The target is small ribosomal subunit protein uS8 from the PVC group.

Target sequence: MSLSDPIADLLTRIRNAKSARHRFVVFRPSKVKLAVIKVLQENGFVGECLVNEEKREARLFLKYANGREPVLKGLKRMSSPSARQYVGYLEIPIVYGGMGVAIVSTSKGIRDGKAARRDRLGGELLCVVW

Starting nanobody, numbered sequentially along the chain: QVQLVESGGGLVQTGDSLRLSCAASGRTISSFDMGWFRQAPGKERELVAAIFGSGGITYYADFAKGRFTISRDNAKNMLYLRMSSLKPEDTAVYYCAAQRPDSYIFYQPYIDYWGQGTQVTVSS

Predicted starting complex, target first:
Amino acid sequence: MSLSDPIADLLTRIRNAKSARHRFVVFRPSKVKLAVIKVLQENGFVGECLVNEEKREARLFLKYANGREPVLKGLKRMSSPSARQYVGYLEIPIVYGGMGVAIVSTSKGIRDGKAARRDRLGGELLCVVW
Amino acid sequence: QVQLVESGGGLVQTGDSLRLSCAASGRTISSFDMGWFRQAPGKERELVAAIFGSGGITYYADFAKGRFTISRDNAKNMLYLRMSSLKPEDTAVYYCAAQRPDSYIFYQPYIDYWGQGTQVTVSS
Repeated sequence: MSLSDPIADLLTRIRNAKSARHRFVVFRPSKVKLAVIKVLQENGFVGECLVNEEKREARLFLKYANGREPVLKGLKRMSSPSARQYVGYLEIPIVYGGMGVAIVSTSKGIRDGKAARRDRLGGELLCVVW
Repeated sequence: QVQLVESGGGLVQTGDSLRLSCAASGRTISSFDMGWFRQAPGKERELVAAIFGSGGITYYADFAKGRFTISRDNAKNMLYLRMSSLKPEDTAVYYCAAQRPDSYIFYQPYIDYWGQGTQVTVSS
């Protein structure tokens, strides 16, 4: 499996697992992936993430509501290795009318768009979720 | 093709109100995501407010909350921005923007149509 874009791989794994209504998604952890997941957790999109450092394996639990409807409705990779996308804090997109979030890699770490905008931090627009 | 034409800008004093209008022509835009952006001299263009779909959900930048109201009149193919309690910091060129509704995001590079802008100047 080519991992030229590990973030896109993570997003695809999450998308596939939620479409299949799985309880969790398995992935190989990294600092960047876990930071993205932390933003998803803080915004209520996903559940617990359990890391097994010996196996280099992680499980991210998905959230469902209203008779198994996924809480996380969609994800889109914005920046990619072949086409990097950078935004100033004023250019961070509005996702799903404000009900979704943008995830931005800033000089102070990975932040959701609301936090980045508040702190006047721009950076690489990693993905959007809703 | 869609043309967007802004009007209602001008010179006002601190504390005044203004209503900006954006007339769309060429086709009906009732389902489009619409927004107002502004750009002050020497600064980057910034989102002021957006309205999503056929007059549905609205979003406001923090500086606009409580002072500005975005609305649309689908029958007249018009977008509005009512600005109250204006401050010198609101001085900028205000642009109307339209984005096709198939996007999950309202994002400046994805804007399909822009107006030419209307100047708002707020003096002390």

All structures and all reported effects on binding came from computation rather than experiment.

## Step 1

For Y104→V + Y110→E, the model expected binding to fall sharply. In the binder's CDR3 loop, Y104 had rested against target W130 and shared a backbone hydrogen bond with target Y96, while Y110 had hydrogen-bonded to target K76. The variant could not be placed reliably on the target, so neither edit's role could be traced. The starting sequence remained the working design.

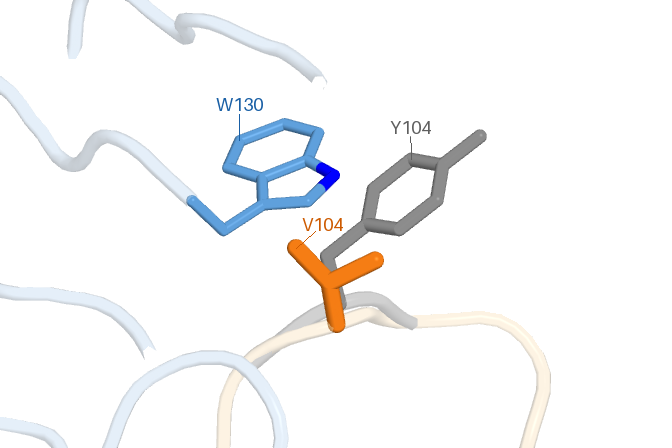
Y104→V is shown near target W130, with the old side chain gray, the new one orange and target residues blue. The close-ups each come from a single predicted structure, whose polar contacts are dashed; the text goes by what most predictions agree on, which may be fewer bonds.

## Step 2

The Y104→I + Y107→W variant was predicted to bind more tightly than the working design. Binder I104 kept the backbone bond and the W130 contact, and also packed against target Y96. Binder W107, like the tyrosine, lay among target M78, V87, P93 and L125, but its hydrogen bond went to the backbone of target E91 instead of to Q85. The larger indole plausibly filled this nonpolar site better, although either edit could have supplied the gain. Both were carried forward.

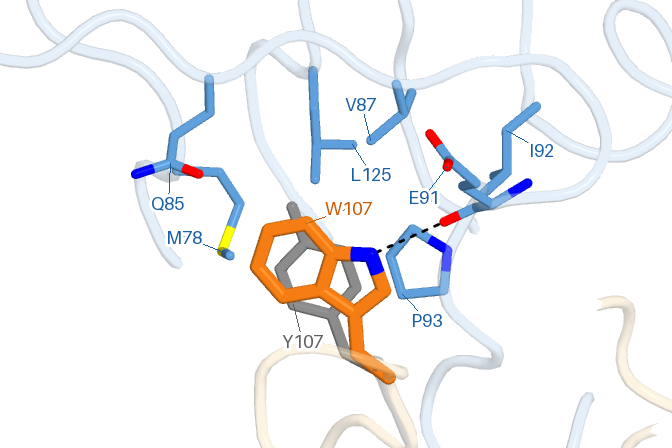
Y107→W is shown with target M78, V87, E91, P93 and L125.

## Step 3

With D33→N + P109→R, predicted binding improved. Binder position 33, in CDR1, had no lasting target contact before or after. P109 had none either, but R109 formed a salt bridge with target E91 and hydrogen bonds to target Q85 and the Y86 backbone. A long, positive hydrogen-bond donor suits this polar patch, making arginine the likelier contributor.

Elsewhere, binder E44 no longer sat near the like-charged E91, binder Y110 now leaned on target M78, and binder I105 lost contact with target V95. Both edits joined the working design.

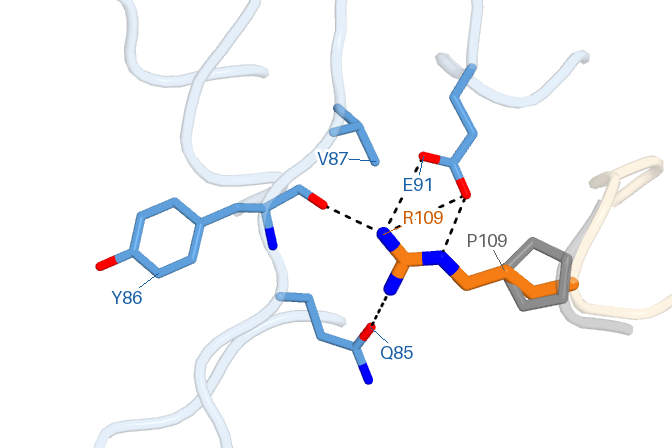
P109→R is shown with target Q85, Y86, V87 and E91.

## Step 4

S31→N + Y110→Q was expected to weaken the complex. Binder position 31, in CDR1, made no stable target contact with either residue. Q110 only grazed target M78, where the tyrosine ring had packed. That loss may have mattered in this setting, but the edits were not tested apart. Neither was kept.

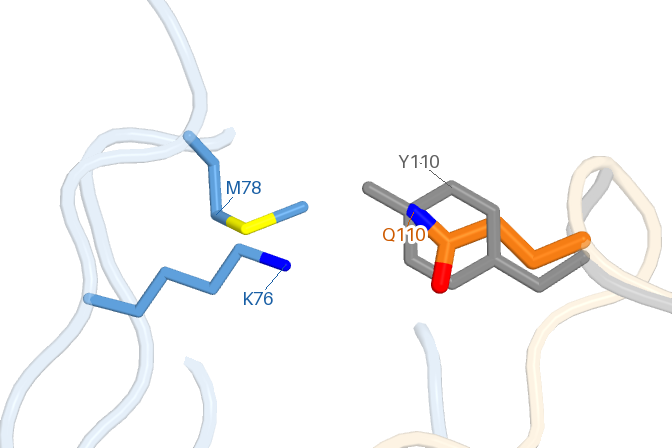
Y110→Q is shown with target K76 and M78.

## Step 5

For this binder, F52→Y + R109→Y greatly hindered predicted binding. In CDR2, Y52 retained phenylalanine's contact with target G97 but not with I94. Y109 hydrogen-bonded to target E91, yet the neutral ring could not form a salt bridge, and the bonds to Q85 and Y86 disappeared. Binder E44 again approached E91, and binder I105 lost target M78. The diminished polar network was a plausible cause, and the variant was discarded.

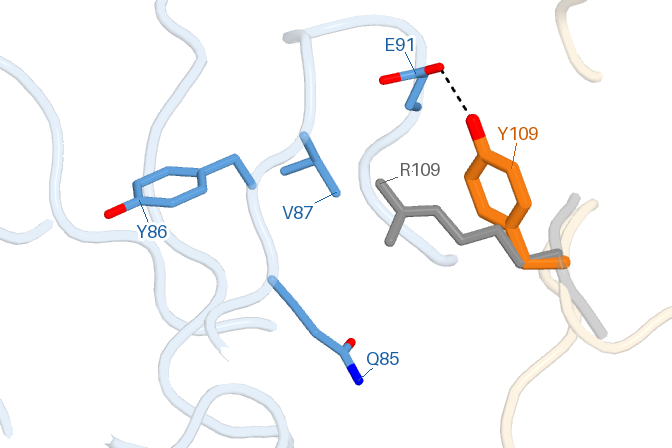
R109→Y is shown with target Q85, Y86, V87 and E91.

## Step 6

The computed effect of F52→I + I104→Y + W107→F + Y110→R was strongly unfavorable. Binder I52 lost target I94 and only brushed G97, while Y104 held on to target Y96 but not W130. F107 occupied the same nonpolar site but, lacking the indole NH, could not bond to the backbone of target E91. R110 exchanged packing on target M78 for a position near the similarly positive K76. These costs could not be separated, and the working design stood.

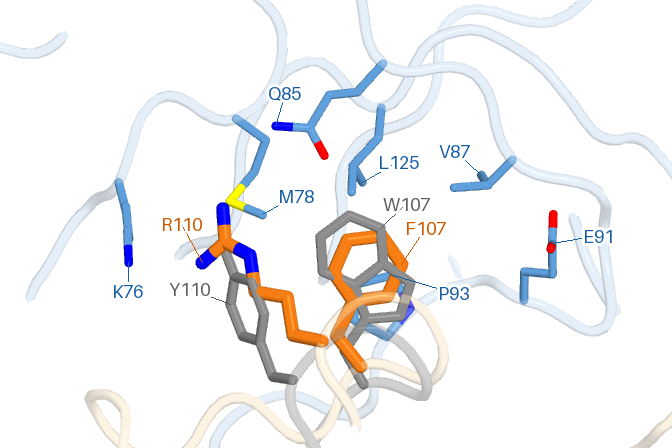
W107→F and Y110→R are shown with target K76, M78, V87, E91, P93 and L125.

## Step 7

For F52→M + Y110→G, the model expected binding to hold about level. Binder M52 touched target G97 but not I94, and G110 gave up target M78. Binder W107 also lost its bond to the target E91 backbone. New packing of binder I57 on target G97, and of binder I105 on target V95, may have compensated. Neither aromatic ring, at 52 or 110, therefore appeared indispensable. The edits were not adopted.

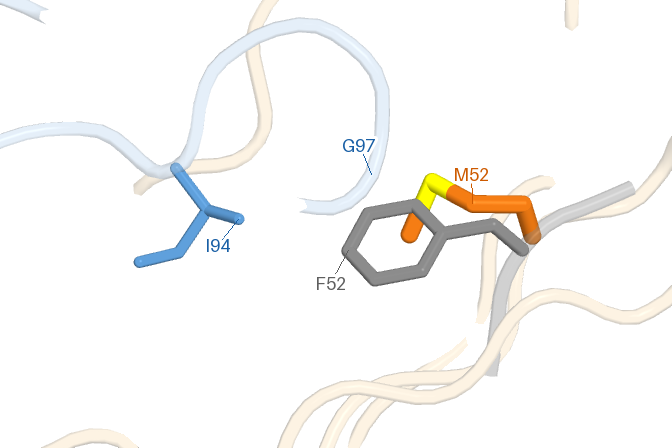
F52→M is shown with target I94 and G97.

## Step 8

The Y59→L + I104→D + F106→M + Y110→W variant was predicted to bind far less tightly, and no dependable complex emerged. In CDR2, binder Y59 had packed on target I94 and hydrogen-bonded to R117. Binder I104 and F106 had made backbone bonds to target Y96 and I94, respectively, and Y110 had touched target M78. Aspartate would be a poor partner for the target's Y96 and W130 rings, although this was only one possible cause. The variant was set aside.

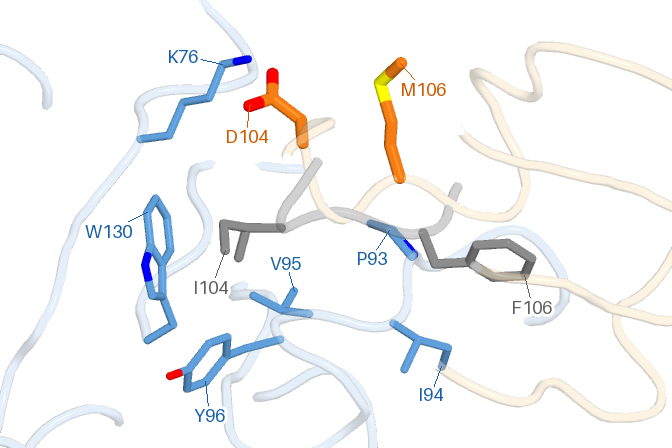
I104→D and F106→M, laid onto the earlier design's pose, are shown with target I94, V95, Y96 and W130.

## Step 9

With R109→S + Y110→I, predicted binding was severely compromised, and the binder's placement was uncertain. Serine is uncharged and probably too short to span target Q85, Y86 and E91 as arginine had. Binder position 110, previously against target M78, had accepted glycine in step 7, so suspicion fell mainly on position 109. The working design was unchanged.

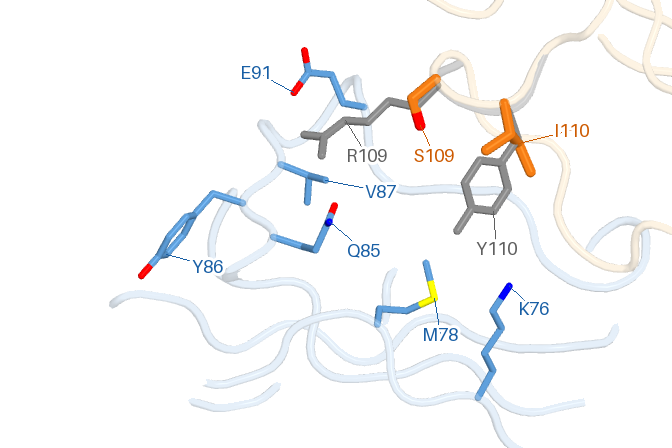
R109→S and Y110→I are shown with target K76, M78, Q85, Y86 and E91.

## Step 10

I57→A + I105→V + F106→K + R109→K was expected to weaken the complex greatly. Binder I57, in CDR2, had only skimmed target G97, whereas I105 had packed on target M78, P93 and V128. Valine shortened that side chain, and K106 put a charge where the binder's backbone had paired with target I94. K109 preserved the charge but lacked arginine's broad hydrogen-bonding group. With no trustworthy model of the complex, these explanations remained conjecture. None of the edits was retained.

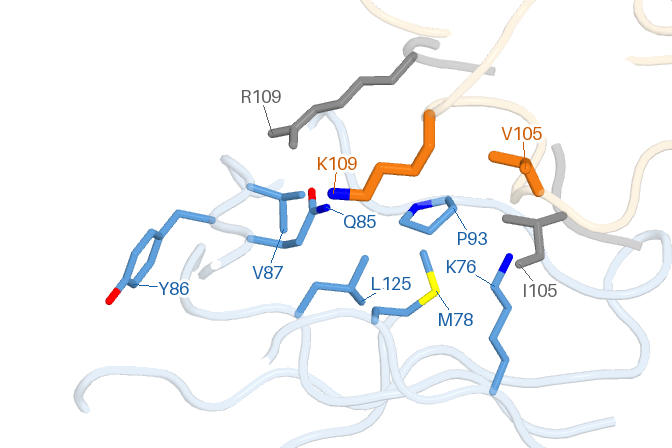
I105→V and R109→K, laid onto the earlier design's pose, are shown with target M78, Q85, Y86 and P93.

## Step 11

I105→T + F106→L substantially hindered predicted binding. Binder T105 touched target P93, V95 and V128 but lost M78, as did binder Y110. L106 preserved the backbone bond to target I94. A small polar side chain may have suited the nonpolar surface at 105 poorly. The phenylalanine ring could also have supported the loop's shape, which the contacts would not reveal. Both edits were dropped.

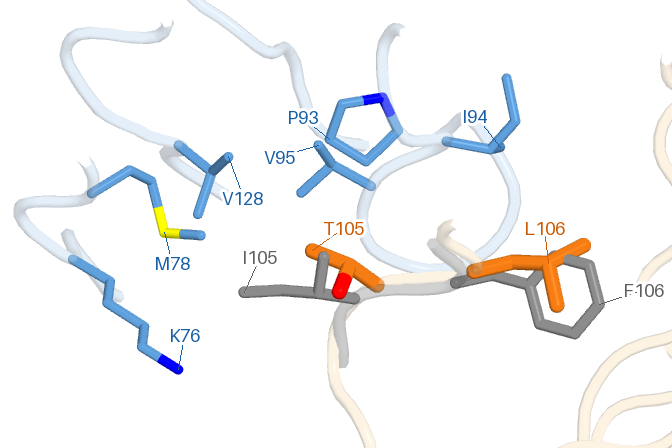
I105→T and F106→L are shown with target M78, P93, I94, V95 and V128.

## Step 12

The computed effect of Y59→N + R109→N was markedly unfavorable. Binder N59 still touched target I94 but lost the hydrogen bond to R117. The short, neutral N109 scarcely reached target Q85 and lost Y86 and E91, while binder E44 was again close to E91. A regained hydrogen bond from binder Y110 to target K76 evidently did not offset these losses, and the working design was retained.

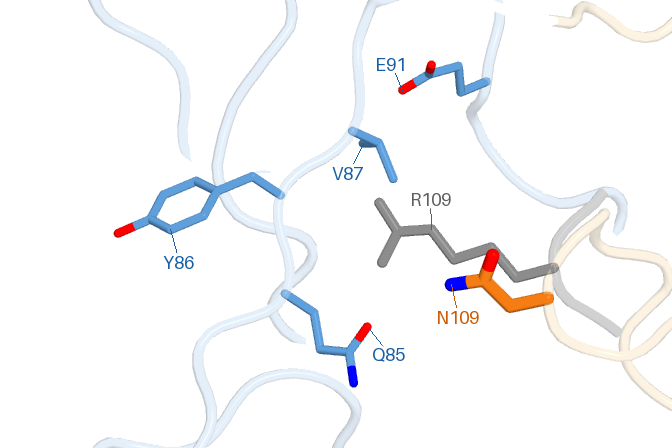
R109→N is shown with target Q85, Y86, V87 and E91.

## Step 13

For S31→N + F52→I + S103→P + Y110→Q, the model expected binding to rise. The contacts did not explain this. Binder N31 and Q110 had no persistent target partners, I52 lost target I94 and only grazed G97, and binder I105 lost target P93. In CDR3, P103 lightly touched target Y96, where serine had made no stable contact.

The edits at 31 and 110 had lowered predicted binding in step 4, so the difference lay with I52, P103 or the combination. Proline might have stiffened the loop just before the backbone bonds at 104 and 106. All four edits entered the working design.

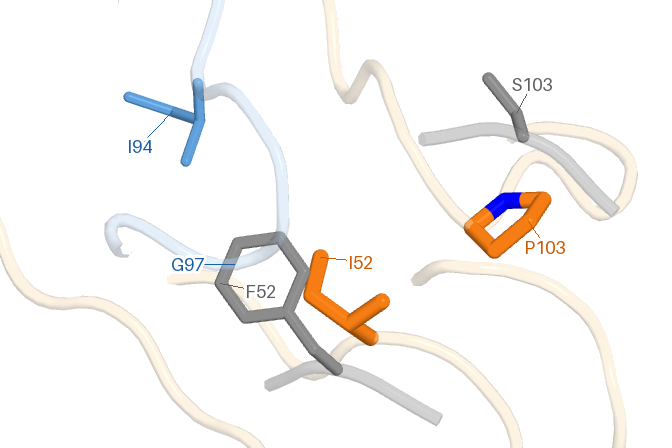
F52→I and S103→P are shown with target I94 and G97.

## Step 14

The I57→S + R109→S variant was predicted to bind much less tightly than the working design. Binder S57 lost only a marginal contact with target G97, whereas S109 lost every link to target Q85, Y86 and E91, making it the more probable cause. Added packing of binder I105 on target P93, and of binder F106 on target I94, did not make up the deficit. The edits were not kept.

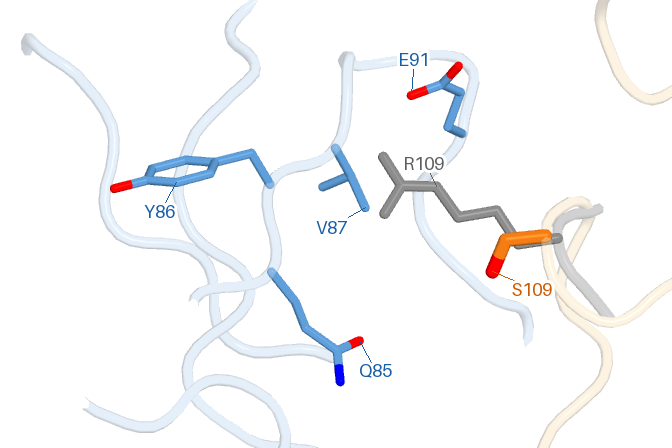
R109→S is shown with target Q85, Y86, V87 and E91.

## Step 15

With Y59→F + R109→M, predicted binding was badly compromised, and no reliable arrangement was obtained. Binder Y59 had by now been packing on target I94 and G98 without the R117 bond, a role that phenylalanine could plausibly fill. Methionine has much of arginine's length but neither its charge nor its donors for target Q85, Y86 and E91. This suggested that length alone was insufficient at 109. The variant was discarded.

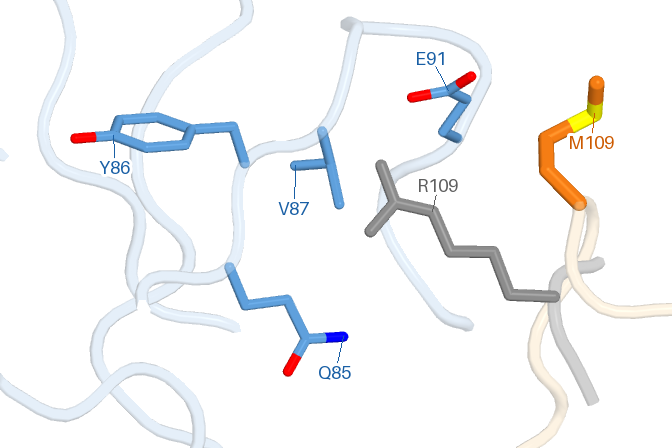
R109→M is shown with target Q85, Y86, V87 and E91.

## Step 16

F106→E + W107→D was expected to weaken the complex severely, and the binder's position could not be established. Binder F106 had paired with the backbone of target I94, while W107 had covered target M78, V87, P93 and L125. Acidic replacements would remove that cover and bring negative charge to a nonpolar surface near target E91, a likely reason for the loss. The working design stood.

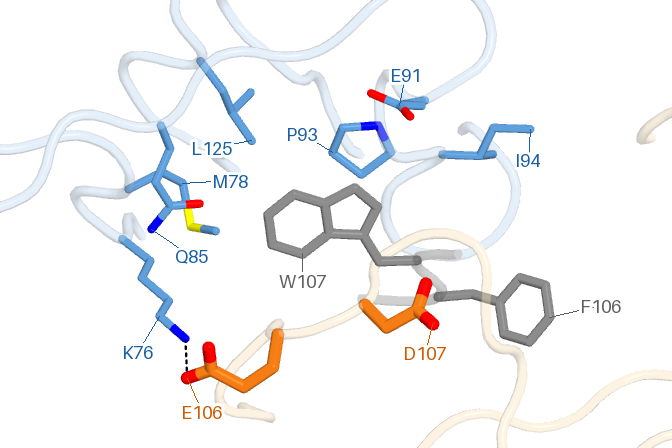
W107→D and F106→E are shown with target M78, E91, P93, I94 and L125.

## Step 17

I105→M + F106→S greatly hindered predicted binding and gave no credible complex. Binder I105 had packed on target M78 and V128, next to the backbone bond between binder F106 and target I94. Flexible methionine and small serine may have held this segment less firmly, but their effects could not be distinguished. Neither was carried forward.

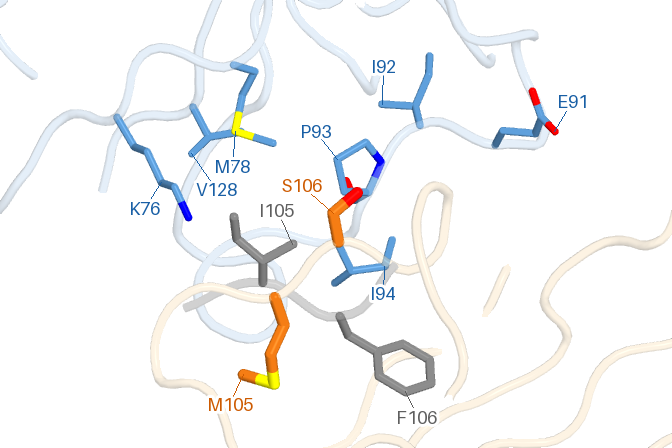
I105→M and F106→S, laid onto the earlier design's pose, are shown with target M78, P93, I94 and V128.

## Final design and target preferences

The best design came from step 13 and carried S31→N + D33→N + F52→I + S103→P + Y104→I + Y107→W + P109→R + Y110→Q. Its interface was modelled with confidence, and it was predicted to bind far better than the starting nanobody.

Final sequence: QVQLVESGGGLVQTGDSLRLSCAASGRTISNFNMGWFRQAPGKERELVAAIIGSGGITYYADFAKGRFTISRDNAKNMLYLRMSSLKPEDTAVYYCAAQRPDPIIFWQRQIDYWGQGTQVTVSS

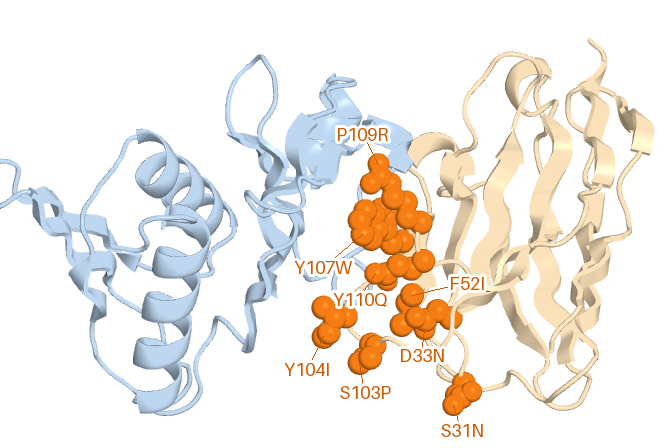
The whole final complex is shown with the target pale blue, the binder pale orange and side chains that differ from the start as orange spheres.

The predictions favored an interface centered on CDR3, although no edit was tested alone. Binder I104 and F106 paired through their backbones with the target loop at Y96 and I94. Nonpolar side chains suited this stretch: isoleucine at 104 against target Y96 and W130, isoleucine at 105 against M78 and V128, phenylalanine at 106, and tryptophan at 107 against M78, V87, P93 and L125. Arginine was favored at 109, facing target Q85, Y86 and E91, and every variant that replaced it was predicted to bind far worse.

Binder Y59 and framework residues E46 and L47 added packing around target L90, I94 and G98. Positions 52 and 110 tolerated nonaromatic residues in some combinations, and proline at 103 possibly helped. The predictions argued against variants with charged or small polar residues at 104–107, and, more tentatively, against placing like charges beside target K76 or E91.